Side-chain preferences of a minibinder against a DUF3572 domain protein

The site on this target, a DUF3572 domain-containing protein from Alphaproteobacteria, posed a mixed chemical problem: a binder had to cover exposed hydrophobic side chains while accommodating the glutamates and arginines around them. The starting design, a 94-residue minibinder, faced this surface with its third and fourth helices. All structures and outcomes described here came from computation, and none was measured in the laboratory.

Target sequence: MLGGNGKSMTVEKAEEIATEALLHLTRDPDQVGRFLAVSGIGPESIRTAASEPGFLAGVLEFLMTDEALLLAYCENAGVRPTMIAAARFVLAGDPADHV

Starting binder sequence: PSIAEKEENARKLAKLIEELEAVGEISLESFKEKVDQFNELLIAAFPTRAIRRFAEEFSENIAKIFEADPQFGKFVLLVAAYRLLGVFERNIAR

Folding the sequences together gives this model.
């Protein structure tokens, strides 16, 4: 067992992981600034954007698009990249039941 | 924590957000006090050893961000505070 969770990602655990990831971004001002810029979050939109249900999923999506950042976070937190993907999936919801 | 404590923590966080939004210029000392207030509320929301460790790192990191660019440091703290307020609102509802 290499520190991974073998099953059921809960919303609460996913929120904890995404919160840790958000705080991790503050290690590098350029990275947190990039996240906010890509997400369209600025001083005038902060109340709306930061409160949106998709915000934490967006943090994880940002990590997943930057391999070096993702690996650095995973190593620091002792979390496998597959746990990041699982957490992002839970926070984004599952649209599997389309018409 | 009791329902009364959860409601009080949500009010403290809402007040912290109002103070940050209202202030134009803030000293580093005053900013660190706001970060300390945020961290107490963060640990109240997630009382785990992992979060306590991240809170300490956050304090150091965000102070450096503020020193380089005070408006950006304040903005980052506001983002974190608004996100945490959502957690408190969910916890009060359930």
């Amino acid at each position: 067992m290499l520190g991974g969770n073998g099953k059921s990602m809960t919303v609460e655990k996913a929120e904890e992981i995404a919160t840790e990831a958000l705080l991790h971004l503050t290690r590098d001002p350029d990275q947190v600034g990039r996240f906010l810029a890509v997400s369209g979050i600025g001083p005038e939109s902060i109340r709306t954007a930061a409160s949106e249900p998709g915000f934490l999923a967006g943090v994880l999506e940002f990590l997943m698009t930057d391999e070096a950042l993702l690996l650095a976070y995973c190593e620091n937190a002792g979390v496998r990249p597959t746990m990041i993907a699982a957490a992002r999936f839970v926070l984004a919801g599952d649209p599997a039941d389309h018409v | 924590p009791s329902i009364a404590e959860k409601e009080e923590n949500a009010r403290k966080l809402a007040k912290l957000i109002e103070e940050l939004e209202a202030v134009g210029e803030i000293s580093l000392e005053s900013f660190k006090e706001k970060v300390d207030q945020f961290n107490e509320l963060l640990i109240a929301a997630f009382p785990t050893r992992a979060i306590r460790r991240f809170a300490e790192e956050f304090s150091e990191n965000i102070a450096k961000i503020f020193e380089a660019d005070p408006q950006f440091g304040k903005f980052v703290l506001l983002v974190a505070a608004y996100r945490l307020l959502g957690v408190f609102e969910r916890n009060i509802a359930r």

The first variant changed A to R at position 50, in helix 3, where alanine had only grazed target E20. Predicted affinity rose sharply, and this became the working design. The arginine formed salt bridges with target E16 and E20 and lay against target A77, probably because it offered both the reach and the positive charge to engage this acidic patch.

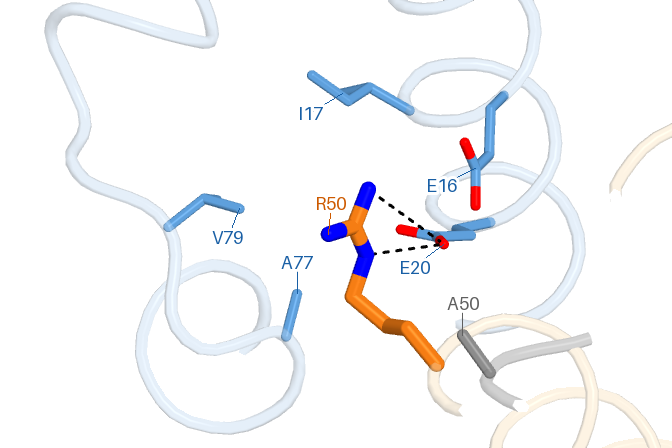
A to R at position 50, with the old side chain in gray, the new one in orange, and target residues including E16, E20 and A77 in blue. Only one of the repeated predictions is pictured each time, with dashes for its possible hydrogen bonds; some don't hold up in repeat predictions, and the text doesn't count them.

One turn along the helix, F to I at position 54 replaced a ring that rested on target E20, Y73, N76 and A77. The variant underperformed the working design in silico. Isoleucine touched target E20 and L23, and binder F38 and L42 also reached that leucine. Its branching close to the backbone may have suited this helical position poorly.

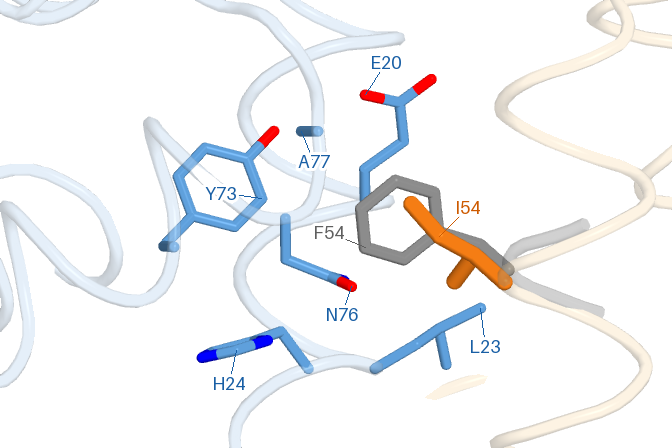
F to I at position 54, near target E20, L23, Y73, N76 and A77.

In helix 4, F to V at position 72 shortened a side chain that covered target V32 and L36. Predicted affinity fell steeply. Valine kept no steady contact, apparently being too short to reach the hydrophobic patch, and distant binder residues F46 and T48 lost contacts with target E15 and E16.

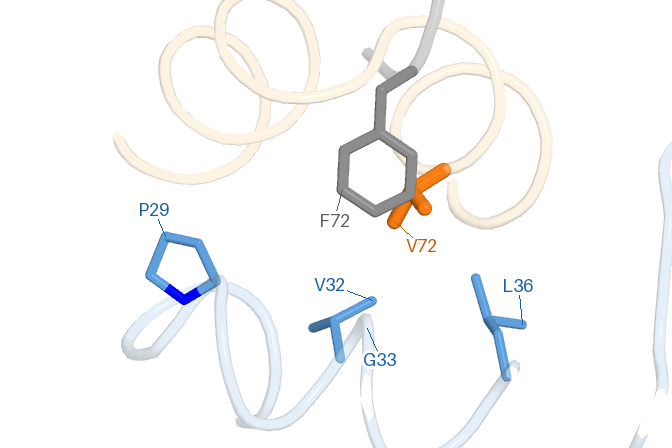
F to V at position 72, near target P29, V32, G33 and L36.

The mutation F to L at position 58 altered the helix 3 residue lying against target L23 and T26. It underperformed by a wide margin in silico. The binder could not be placed reliably on the target, so any need for an aromatic ring here remained an inference.

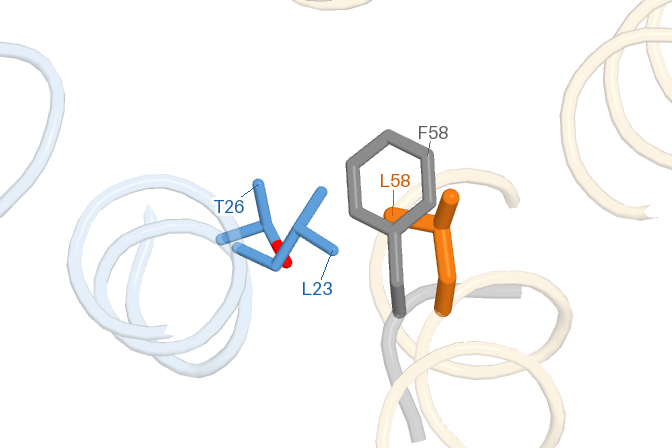
F to L at position 58, beside target L23 and T26.

Another variant, F to A at position 54, removed the ring from target E20, Y73, N76 and A77. It outperformed the working design in silico and was carried forward. Alanine only brushed target E20 and L23, but binder R50 gained a hydrogen bond to the backbone of target A77, and both R50 and binder I51 settled against target E16. Unlike isoleucine, the small, helix-favoring alanine may have given its neighbors room to fit better.

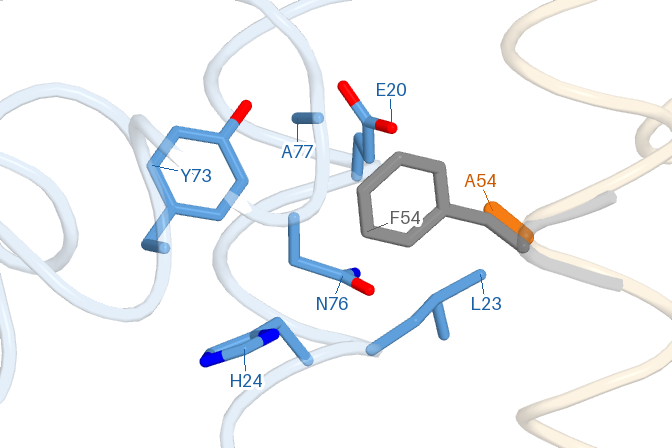
F to A at position 54, near target E20, L23, Y73, N76 and A77.

The helix 4 mutation V to H at position 76 changed a residue that touched target V32. A large fall in predicted affinity followed. Histidine reached target T26 as well as V32, but binder V79 lost target L36, and binder R83 lost its hydrogen bond to target E52. The bulkier side chain may have shifted the helix in this design.

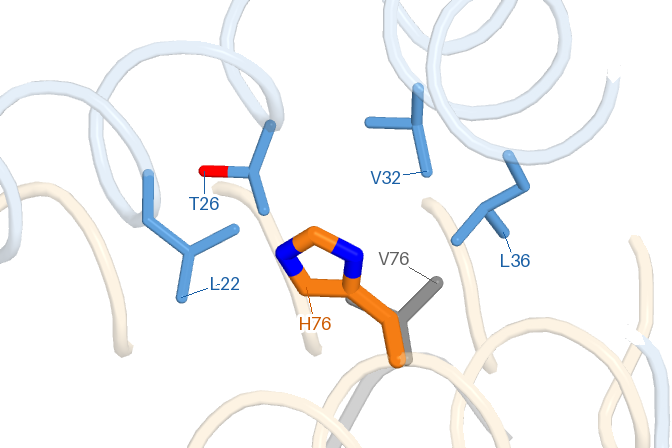
V to H at position 76, among target L22, T26, V32 and L36.

With F to R at position 75, a charged side chain replaced a helix 4 ring that contacted target L36, I46 and loop residues I41, G42 and P43. Predicted affinity hardly moved, and the working design kept phenylalanine. Arginine still met target L36, P43 and I46, suggesting that its hydrocarbon stem could stand in for much of the ring.

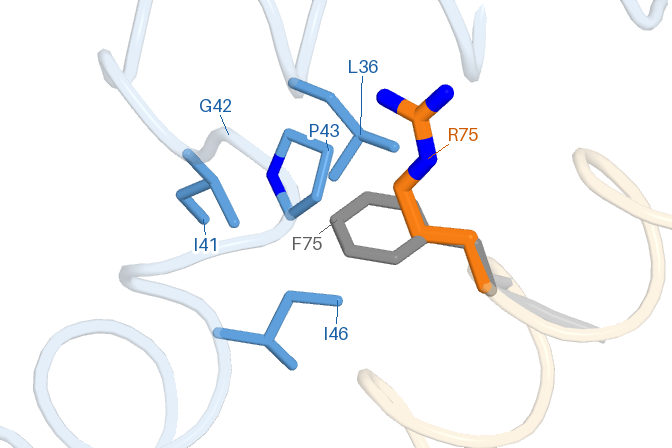
F to R at position 75, with target L36, I41, G42, P43 and I46.

The mutation R to Y at position 50 exchanged the residue that paired with target E16 and E20 and bonded to the backbone of target A77, close to the like charge of target K13. This variant underperformed in silico. Tyrosine made only glancing contact with E16, E20 and A77, which suggested that bulk could not replace the positive charge.

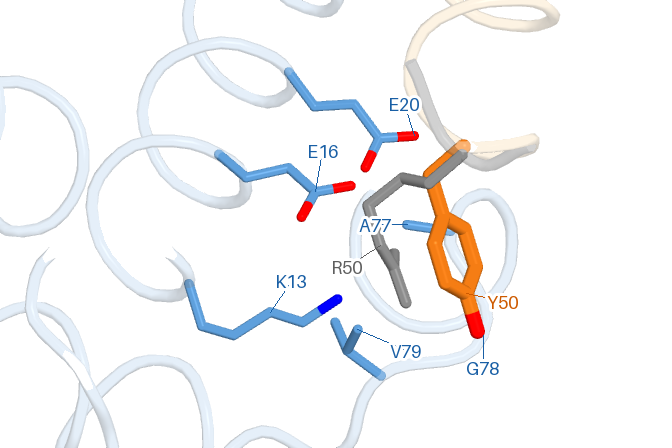
R to Y at position 50, near target K13, E16, E20 and A77.

In helix 2, A to V at position 45 enlarged a residue with no lasting target contact. Predicted affinity was essentially unchanged, and alanine stayed. Valine did not engage the target either, which probably explained the indifference.

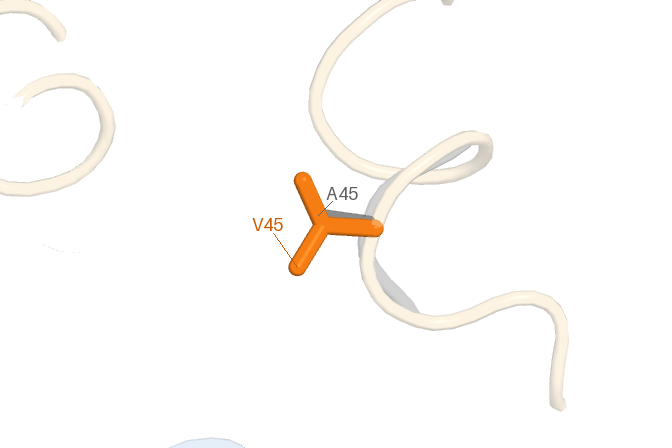
A to V at position 45, with no target residue close enough to be drawn.

The mutation V to R at position 76 put a long, charged side chain where valine met target V32. Predicted affinity fell far below that of the working design. No dependable model of the complex emerged, although crowding was plausible, as with histidine.

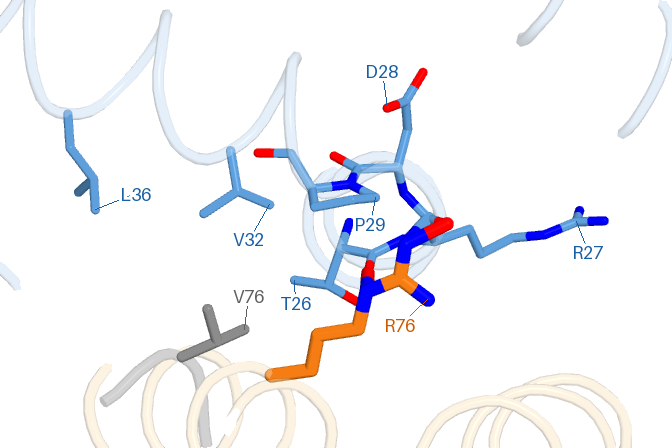
V to R at position 76, near target T26, P29, V32 and L36.

In helix 3, I to K at position 65 replaced a hydrophobic residue seated on target T26 and P29. The variant strongly underperformed in silico. Lysine retained P29 and hydrogen-bonded to the backbone of target R27, but it left T26, and binder V76 lost target V32. The new bond apparently could not make up for the lost nonpolar packing.

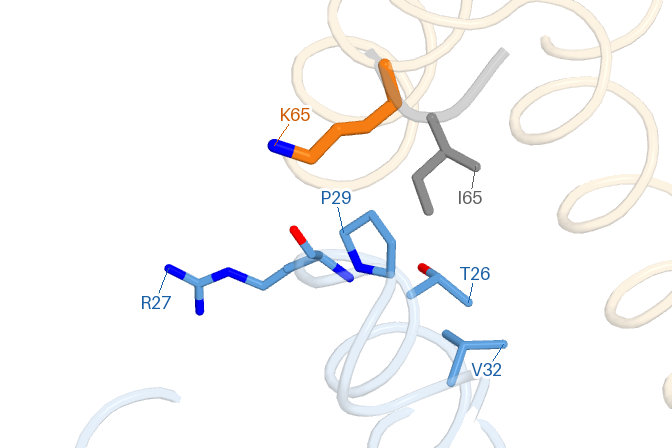
I to K at position 65, with target T26, R27, P29 and V32.

Next to binder R50, I to R at position 51 changed a residue that leaned on target E16. Predicted affinity dropped sharply. The new arginine nevertheless formed salt bridges with target E16 and E20, while R50 lost its packing against E16. The adjacent arginines may have repelled each other and competed for the same glutamates.

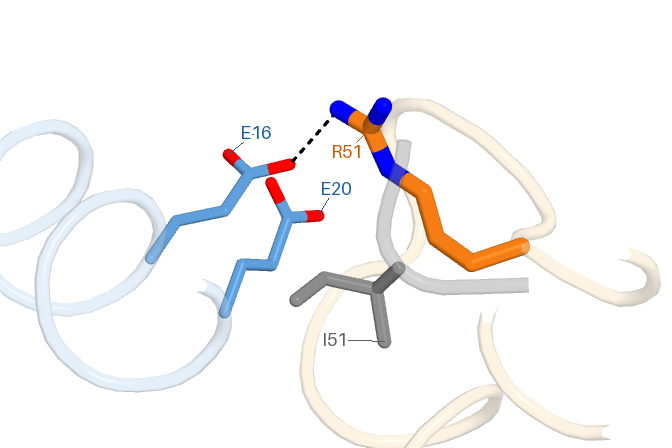
I to R at position 51, beside target E16 and E20.

In helix 4, R to S at position 83 removed a side chain that hydrogen-bonded to the backbone of target A50 and E52 and lay across target F55 and L56. The variant far outperformed the working design in silico and replaced it. Serine touched only F55, but binder Y82 gained target A50, and binder R90 reached target P53 and bonded to the backbone of target S51. Removing a bulky charge from a hydrophobic surface probably let the helix sit more favorably.

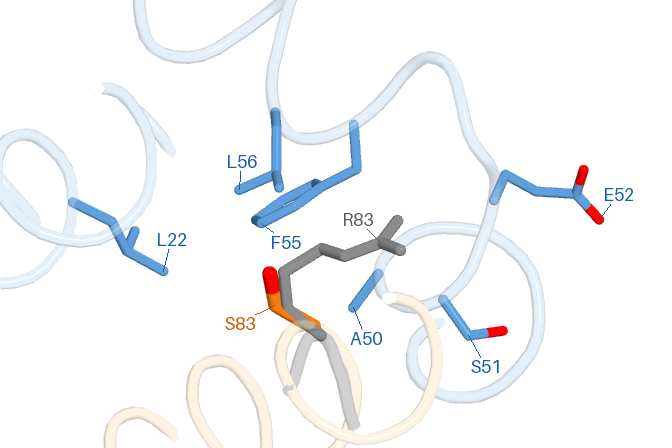
R to S at position 83, near target A50, S51, E52, F55 and L56.

On this background, F to Y at position 58 added a hydroxyl to the ring contacting target L23 and T26. The two designs performed about equally in silico, and phenylalanine was retained. Tyrosine kept both contacts, and binder E57 gained a salt bridge with target R27. Set beside the leucine result, this pointed to the aromatic ring as the useful feature.

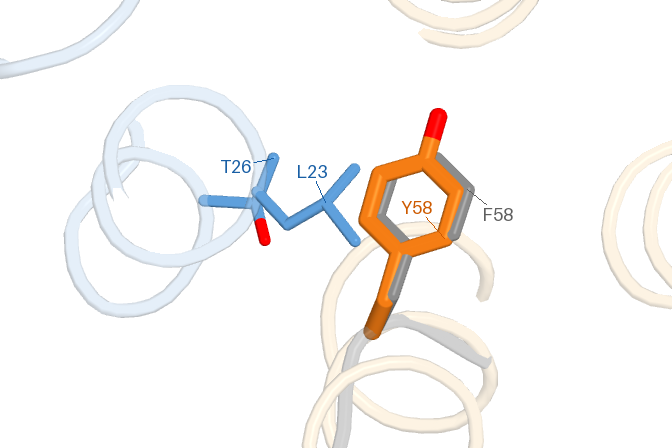
F to Y at position 58, beside target L23 and T26.

The mutation V to R at position 76 was repeated with binder S83 present, again replacing the valine against target V32. Predicted affinity held roughly level, and valine stayed. Arginine touched target T26 and V32 and bonded to the backbone of target P29, while binder F72 lost target V32 and L36. The smaller residue at position 83 may have freed the helix to accommodate it, with gains and losses canceling.

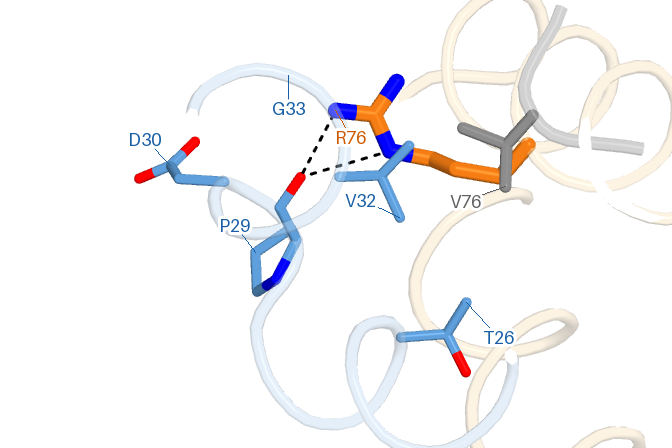
V to R at position 76, near target T26, P29, D30, V32 and G33.

The change of S to A at position 83 took the hydroxyl from a residue touching target F55. It made no appreciable difference to predicted affinity and was not adopted. Alanine made the same contact, so small size seemed to matter more than polarity.

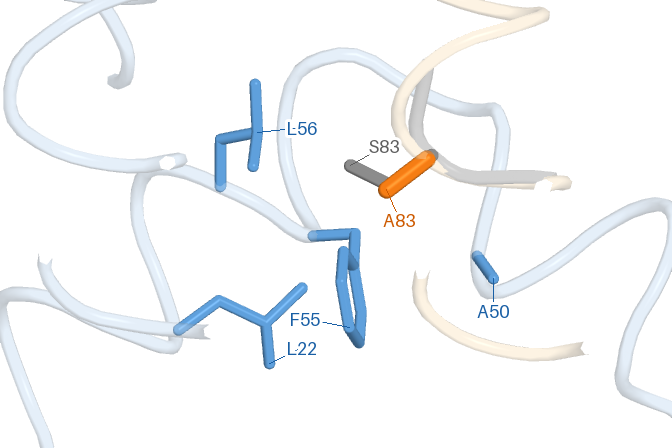
S to A at position 83, with target L22, A50, F55 and L56.

In helix 3, E to P at position 57 replaced a glutamate that just skimmed target N76. The variant roughly matched the working design in silico, and glutamate was kept. Proline had no stable target contact. It usually strains a helix, and the contacts did not explain why it was tolerated.

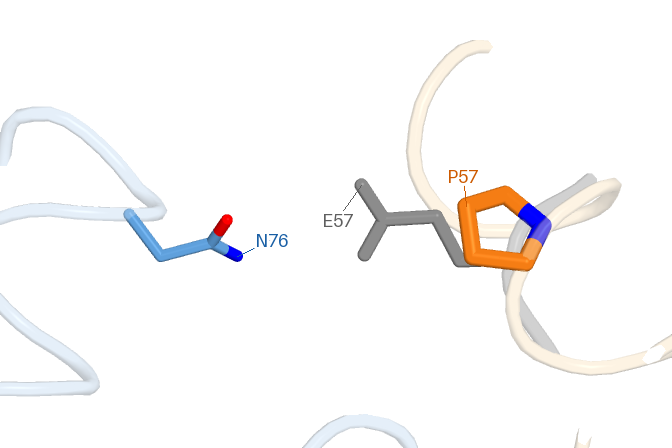
E to P at position 57, beside target N76.

The best design combined A to R at position 50, F to A at position 54 and R to S at position 83. It far outperformed the starting design in silico, and its interface was predicted with confidence.

Final binder sequence: PSIAEKEENARKLAKLIEELEAVGEISLESFKEKVDQFNELLIAAFPTRRIRRAAEEFSENIAKIFEADPQFGKFVLLVAAYSLLGVFERNIAR

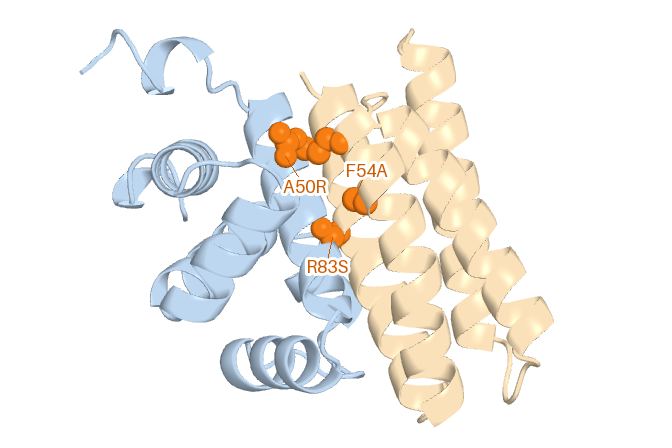
The final complex, with the target in pale blue, the binder in pale orange, and side chains that differ from the start as orange spheres.

Overall, the predictions favored a binder with one arginine, at position 50, facing target E16 and E20, and hydrophobic coverage across the middle of the site. That meant an aromatic ring at binder position 58 against target L23 and T26, isoleucine at 65 against target T26 and P29, and phenylalanine at 72 against target V32 and L36. Binder V79 and Y82 extended this surface but were not varied, and position 75 accepted phenylalanine or arginine. Small residues were preferred at 54 (alanine) and 83 (serine or alanine), even though larger ones touched more of the target. Valine was the safest choice at 76, where arginine was tolerated only after position 83 had been shortened. The predictions argued against trimming the rings at 58 and 72, placing lysine at 65, or adding a second arginine at 51.